Mutating a minibinder against an Ecp2 effector domain protein

Target sequence: MYMLKHAMILRWALLTLASPLQIPFTAPSKEPLGLSTRANPFACPANKLHNPTVTEWNWALNTYCSHHTPARIASDSPLVFTYQLTAFDKKPIKWVFKVWIDDEMREVRGGVGKPTKYSFELDKELCKRKFMDMVTEGKGGGMPKVVCEVGKEKLFRGGSYRDWVVKERYGEAVWESRQLKGDK

Starting binder sequence: MAKPTIVIIPEDGGEWVVWMEYDNGFRELEDVFLKKKDAIKEAYKLLKENPEIKGYYLAGKYIKVK

This is the structural model for those sequences.
């Protein structure tokens, strides 16, 4: 009500809408007490600190899955969006979420004659579940390869996941999330 | 256990994405480059760091280096 006089703002409001980035900021980790590592095999390489935390990535994932599903994914109709996140090093980073169909799976045909085109319905729950599979401790034990640690934080390094082992309806689906360079 | 493969994929928009791909189909991002030559340099760096990997895929074509 009363607040409206900041309406002038609405013209600026642009900036608000913008941010998916609206936020998700994690506090820096409290790394330091110096001890921690005795050759932690999951430690982030020094050149990978320009990546989002898994927590911030997850907030962006929630936005992606909530805003753009339900959607039909087809060989010629991927679902791609880019977000501006804040990396662990506090600098901005552009980050892609992409669900698409990879139709290069010749071997899986094992002579079974492939349908020429696949499509499937992507809903919010499937979207979140498949992307979260990248950051959940895996079925081989240990930290997923796309995650590394710095102090008590986990950073998401970027990954792509093929779901062809699920076969039938999602055999060629690809769940991809990575840094974008180049565009804007 | 899984033997990784170095894979360079060109993307729309002119990016060259360098992945480390494992035999379960999972890919870990190594880096993204705007120039093909820089992506190839990254592949050579990864080859030095992983003596058991003998080459890389460039846009679907295998290039044996060692």
């Amino acid at each position: 009500m009363y607040m409206l006089k900041h309406a002038m703002i609405l013209r600026w409001a642009l900036l608000t809408l913008a941010s998916p980035l609206q936020i998700p900021f994690t506090a820096p980790s409290k790394e330091p007490l110096g001890l921690s590592t005795r050759a932690n095999p999951f430690a982030c390489p020094a050149n990978k600190l320009h990546n989002p935390t898994v927590t911030e990535w997850n907030w962006a994932l929630n936005t992606y899955c909530s805003h753009h599903t339900p959607a039909r994914i087809a060989s010629d109709s991927p679902l791609v969006f880019t977000y501006q996140l804040t990396a662990f090093d506090k600098k901005p980073i552009k980050w892609v979420f992409k669900v698409w169909i990879d139709d290069e799976m010749r071997e899986v045909r094992g002579g079974v004659g492939k349908p020429t085109k696949y499509s499937f319905e992507l809903d919010k729950e499937l979207c979140k579940r498949k992307f979260m599979d990248m950051v959940t401790e895996g079925k081989g034990g240990g930290m997923p390869k796309v995650v590394c640690e710095v102090g008590k934080e986990k950073l998401f390094r970027g990954g792509s996941y093929r779901d062809w082992v699920v076969k039938e309806r999602y055999g060629e689906a690809v769940w991809e999330s990575r840094q974008l360079k180049g565009d804007k | 256990m899984a033997k990784p493969t170095i894979v360079i994929i060109p993307e729309d928009g002119g990016e060259w994405v360098v992945w480390m791909e494992y035999d379960n189909g999972f890919r870990e991002l190594e880096d993204v480059f705007l120039k093909k030559k820089d992506a190839i340099k990254e592949a050579y760096k990864l080859l030095k760091e992983n003596p058991e990997i003998k080459g890389y895929y460039l846009a679907g074509k295998y290039i044996k280096v060692k």

The target was an Ecp2 effector protein domain-containing protein from the fungal family Pleosporaceae, and the binder was a 66-residue minibinder. The site centred on a target strand running from G159 to R162 and on the stretch from E176 to G182. It was rich in basic residues, including K48, K98, K145, R157, R162, R178 and K181. The binder's third strand paired with the target backbone at G158 and S160, while its second strand laid V17 and W19 against target R178.

All structures and binding effects here are computed estimates that only experiments could confirm. Each variant was made from the best design so far, the incumbent, and compared with it.

Variant 1, F26→H, came out ahead in the prediction. In the binder's third strand, phenylalanine had rested on target M134 and Y161, whereas histidine touched only Y161. A smaller, more polar ring evidently sufficed, although the lost contact does not explain a gain. This variant became the incumbent.

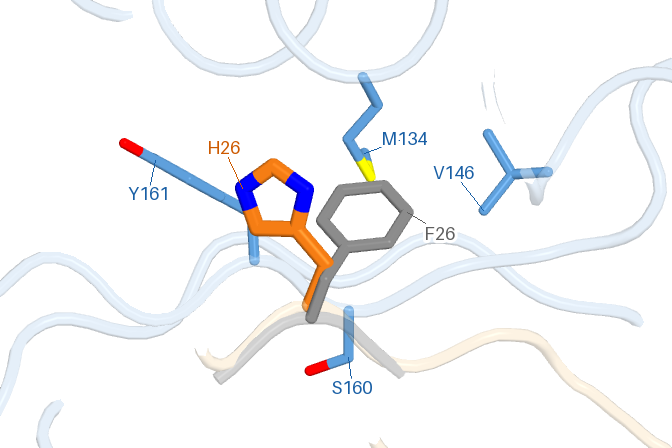
F26→H near target M134 and Y161, with the old side chain in gray, the new one in orange and target residues in blue. Dashes in these pictures mark polar contacts in a single prediction; the text counts only contacts that most of the models share.

Variant 2, I9→R/W19→Y, was predicted to be very damaging, and no reliable complex emerged. I9, in the first strand, had made no consistent target contact, but W19 had covered target G159, S160, E176 and R178. Either the added charge or the smaller ring could have been responsible.

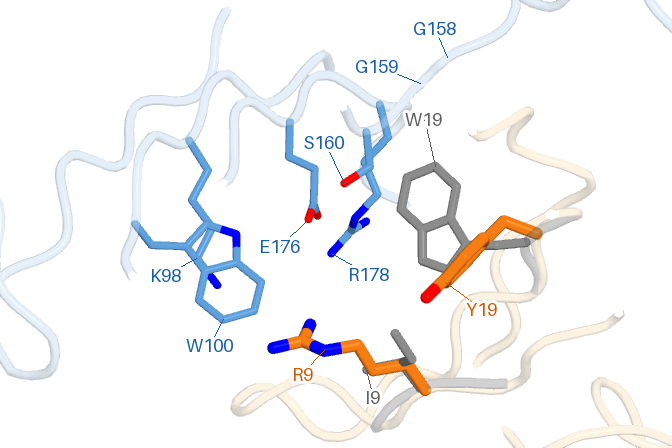
I9→R/W19→Y overlaid on the incumbent's pose, with target G159, S160, E176 and R178.

E15→N, variant 3, fell far behind in the prediction, with its placement on the target uncertain. This second-strand glutamate had formed a salt bridge with target R178 and a hydrogen bond to the backbone of K181. Asparagine is shorter and neutral, so losing the charge pair may have mattered in this background.

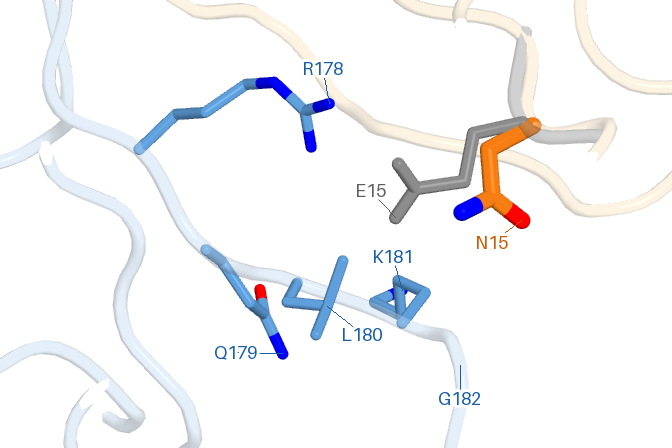
E15→N overlaid on the incumbent's pose, beside target R178 to G182.

Variant 4 carried D31→W and was expected to be a much weaker binder. The third-strand aspartate had paired with target K181. Tryptophan removed that charge and put a bulky ring near the target's lysines, which may be why no convincing pose was found.

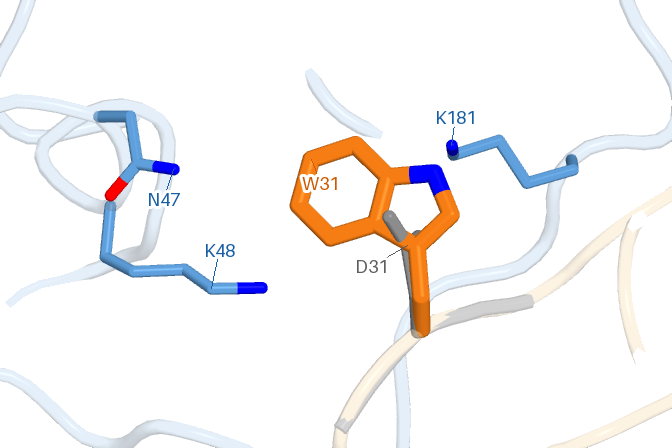
D31→W overlaid on the incumbent's pose, near target N47, K48 and K181.

I9→R alone, variant 5, produced a large predicted loss and no dependable pose. Since the isoleucine had no steady partner on the target, broken contacts could not account for this. Extra positive charge facing a basic site was one possible cause.

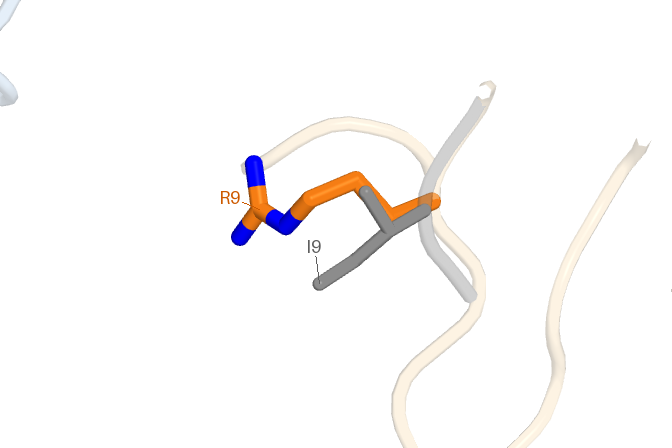
I9→R overlaid on the incumbent's pose, with no target residue close enough to be drawn.

Variant 6, E15→I, was far inferior by the score and could not be placed with confidence. An isoleucine side chain can reproduce neither the glutamate's salt bridge to target R178 nor its hydrogen bond to the K181 backbone, so it probably suited this polar patch poorly.

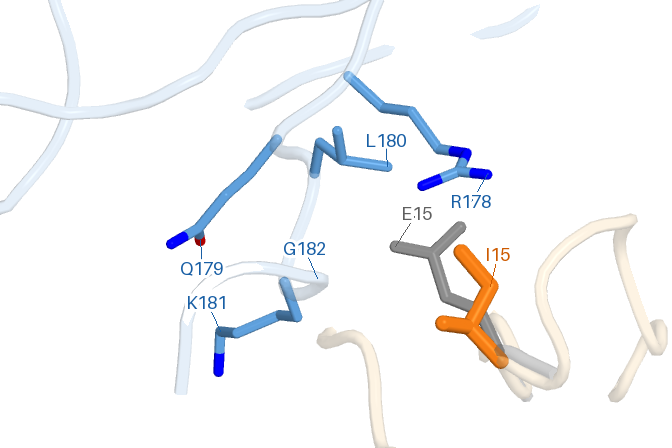
E15→I overlaid on the incumbent's pose, beside target R178 to G182.

For variant 7, Y22→I/G25→P, the prediction was a severe loss, with no trustworthy binding geometry. Y22, in the second strand, had leaned on target K145, and G25, in the third, had grazed target S160 and R162. Proline could have distorted the pairing strand, but its effect was not separated from removal of the aromatic ring.

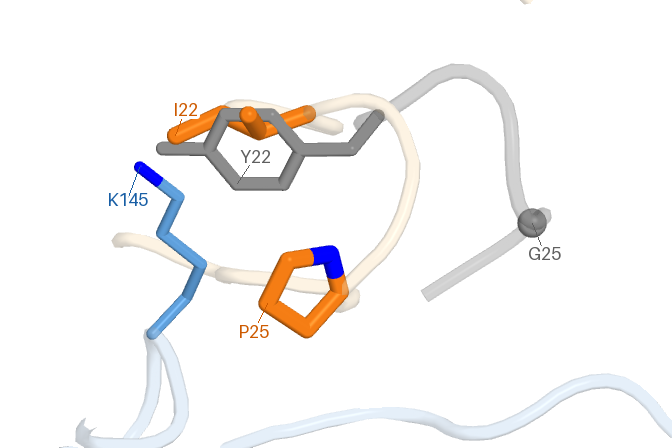
Y22→I/G25→P overlaid on the incumbent's pose, with target K145.

Variant 8, V17→L/L34→E, also came out far behind in the prediction. Residue 17 still lay against target R178, and loop residue 34 against target K181, though the new glutamate formed no salt bridge. Binder G13 and L29 gained backbone hydrogen bonds to target K181 and K48, respectively, and E15 now packed against K181. However, binder D31 lost its salt bridge to that lysine and V32 its hydrogen bond. The rearrangement around K181 may have been costly, but neither mutation could be singled out.

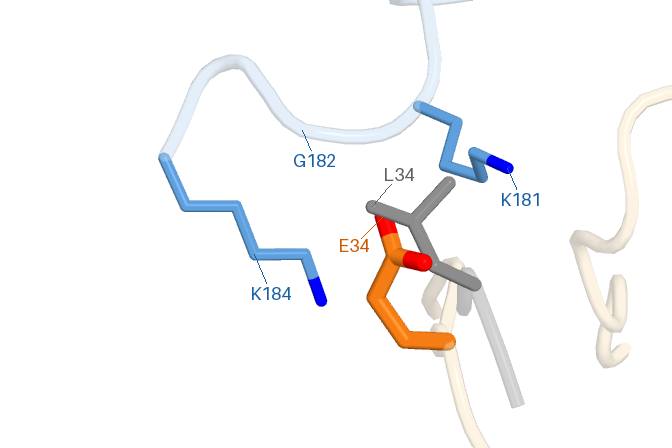
L34→E beside target K181, G182 and K184.

R27→S, variant 9, was predicted to be advantageous. The third-strand arginine had packed against target S160 while sitting close to the like charge of target R162. Serine gave up the packing but kept the backbone hydrogen bond to S160, and binder G25 gained a backbone hydrogen bond with R162. Relieving the repulsion probably let the strands pair further. The new incumbent carried F26→H/R27→S.

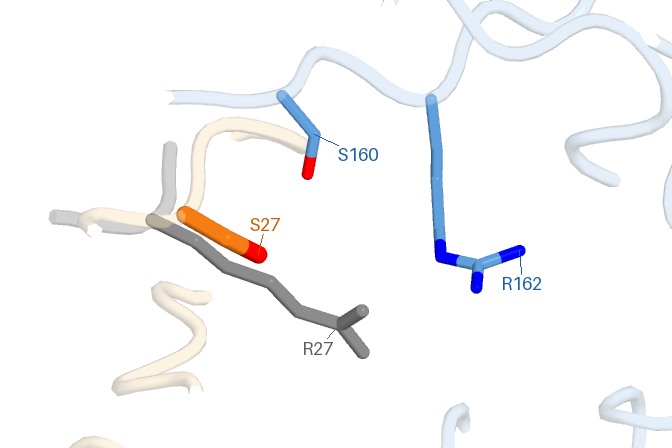
R27→S beside target S160 and R162.

Variant 10 made W19→Y by itself and was expected to bind far more weakly, with no well-defined complex. Tryptophan had reached from target G159 and S160 across to E176 and R178. Glycine leaves a strand's surface open to a broad ring, and the smaller tyrosine presumably could not cover the same area.

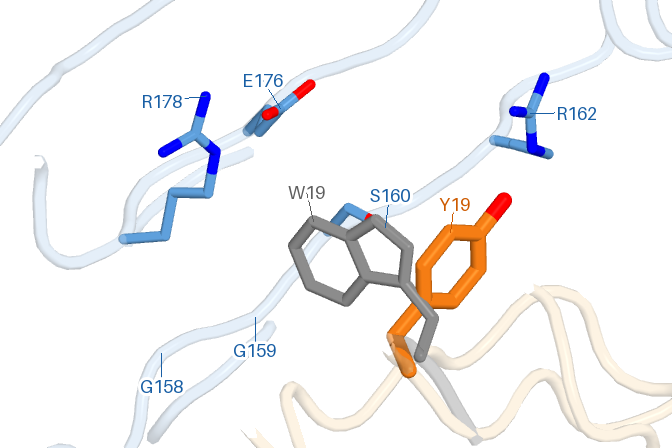
W19→Y overlaid on the incumbent's pose, with target G159, S160, E176 and R178.

Variant 11, I9→R/E15→N, yielded a predicted gain. N15 gave up the glutamate's salt bridge to target R178 and its contacts with G182, but kept a hydrogen bond to the K181 backbone and packed against that lysine. R9 sat near the like charge of target R162, which the isoleucine had only brushed. Elsewhere, binder D12 gained a salt bridge with target K98, and binder D31 switched from target K181 to K48. Target R157 lost its salt bridge with binder E28 but gained packing from L29.

Each mutation alone had been very damaging in the earlier predictions, when the binder still carried R27. Removing that arginine may have made R9 acceptable near target R162, or the two mutations may have compensated for each other; the contacts did not settle this. Both were carried forward, alongside H26 and S27.

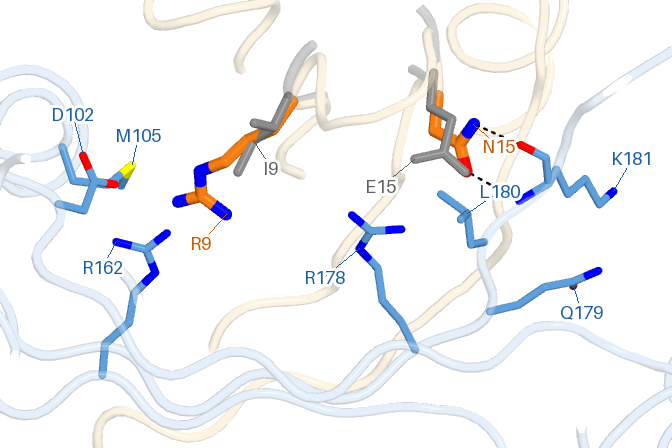
I9→R/E15→N with target R162, R178, L180 and K181.

S27→P, variant 12, was far inferior by the score and lacked a credible pose. Both arginine and serine here had made a backbone hydrogen bond with target S160. Proline has no amide hydrogen and fits strands poorly, so it probably disrupted the pairing.

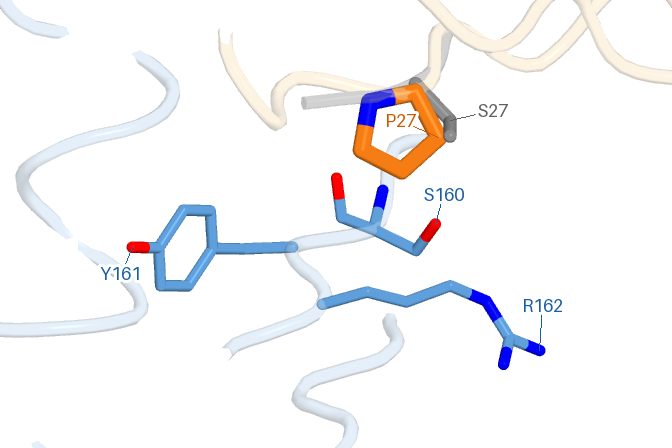
S27→P overlaid on the incumbent's pose, beside target S160, Y161 and R162.

Variant 13, the reversion H26→F, was predicted to be tolerated, scoring about level with the incumbent. Phenylalanine touched target D133, M134 and E137 as well as Y161. Binder D31 regained its salt bridge with target K181, while D12 lost its bridge to target K98. The wider contact brought no net benefit, and histidine's earlier edge seemed to depend on the background. H26 was retained.

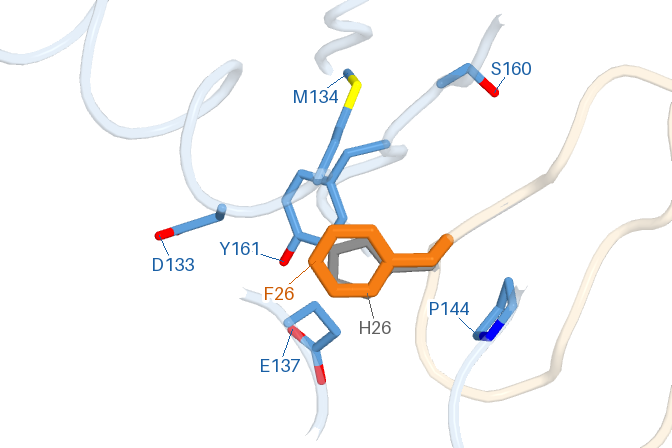
H26→F among target D133, M134, E137 and Y161.

Variant 14, E28→K/E30→Q, was expected to be a far weaker binder, and its position was unresolved. In the third strand, E28 had lain against target K145, and the backbone of E30 had hydrogen-bonded to target K48. Together the mutations removed negative charge and added a lysine beside the target's own, a likely electrostatic mismatch.

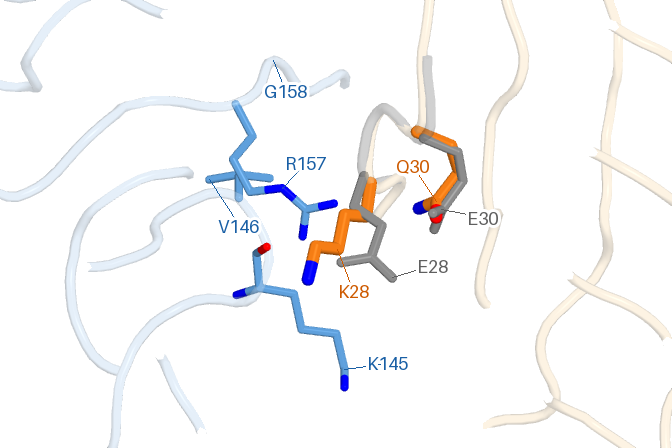
E28→K/E30→Q overlaid on the incumbent's pose, near target K145, V146 and R157.

N15→Y/G25→S, variant 15, brought a large predicted loss and no secure pose. N15 had packed against target K181 and bonded to its backbone, while G25 had paired with the backbone of target R162. Tyrosine may have been too bulky, or serine may have disfavored a conformation open to glycine; the two were not tested apart.

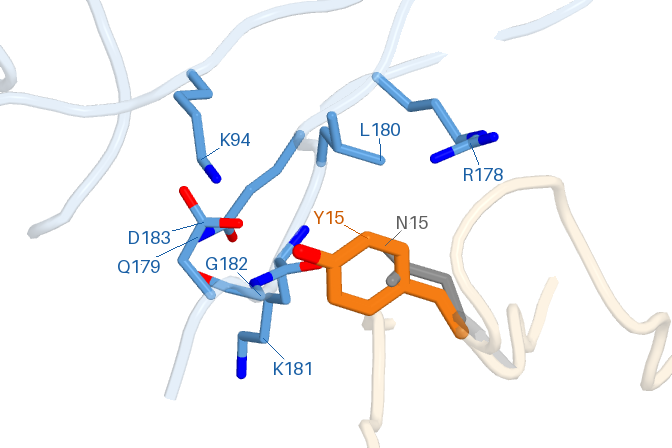
N15→Y overlaid on the incumbent's pose, near target R178, L180 and K181.

Variant 16, D12→F/V32→E, was predicted to be strongly damaging. In the first strand, phenylalanine traded a salt bridge with target K98 for glancing contact with V80 and K98. In the third, E32 still packed against and hydrogen-bonded to target K181, and added a salt bridge to R178. Binder Y22 gained a hydrogen bond to target K145, and D31 moved from target K48 back to K181, but binder N15 and L29 lost their packing on target K181 and R157. The new polar contacts apparently did not repay the losses, though neither mutation was isolated.

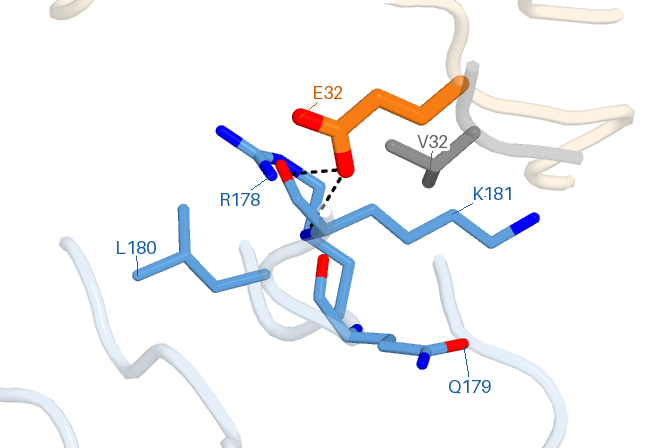
V32→E beside target R178 to K181.

Variant 17, S27→E/D31→E, came out far behind in the prediction, without a reliable complex. S27 had paired with the backbone of target S160, and D31 had formed a salt bridge with target K48. Both replacements were acidic, seemingly a match for this site, so their greater length may have been the difficulty, although the cause remained unclear.

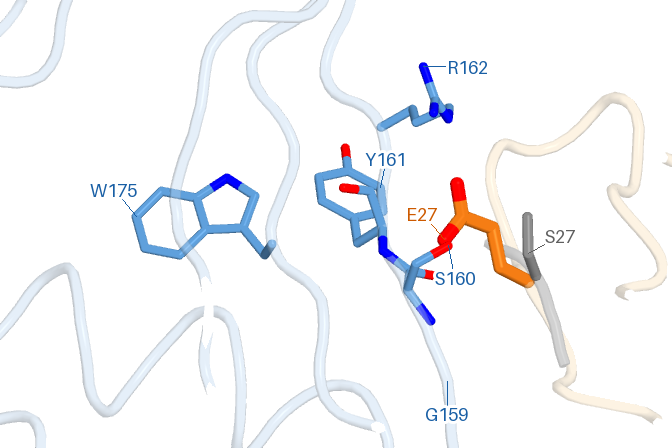
S27→E overlaid on the incumbent's pose, near target S160, Y161 and R162.

The best design overall was variant 11, carrying I9→R/E15→N/F26→H/R27→S. It was far superior to the starting binder by the score, and its interface was predicted with confidence.

Final binder sequence: MAKPTIVIRPEDGGNWVVWMEYDNGHSELEDVFLKKKDAIKEAYKLLKENPEIKGYYLAGKYIKVK

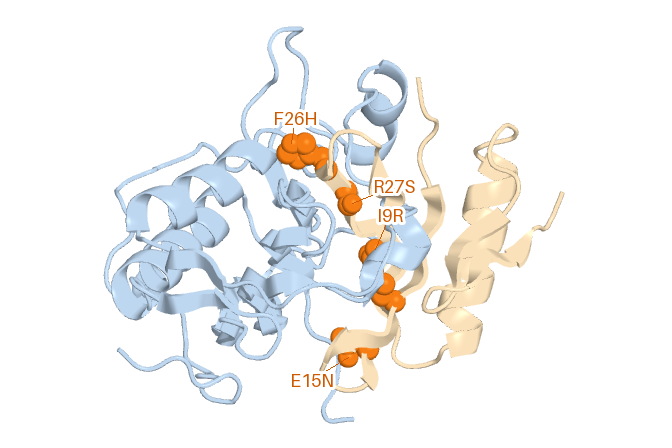
The final complex, with the target in pale blue, the binder in pale orange and side chains that differ from the start as orange spheres.

Against this target, the predictions favored a binder strand whose residues 25, 27 and 29 paired with the target backbone at R162, S160 and G158. That strand did best with small serine at 27 and a ring at 26, either histidine or phenylalanine, against target Y161. They also favored tryptophan at binder position 19, spanning target G159, S160, E176 and R178. Around target R178 and K181, the preferred design kept aliphatic V17, V32 and L34, with a hydrogen-bonding side chain at 15.

Acidic binder residues met the target's basic ones: E11 and D12 paired with K98, E21 with R162, and D31 with K48. Charge alone was an unreliable guide, however, since several variants with added glutamates fell behind, and R9 with N15 helped only as a pair in a binder already carrying S27. The predictions argued against proline in the pairing strand, a smaller ring at 19, bulky hydrophobic replacements at 15 or 31, and reducing the negative charge at 28 and 30 together.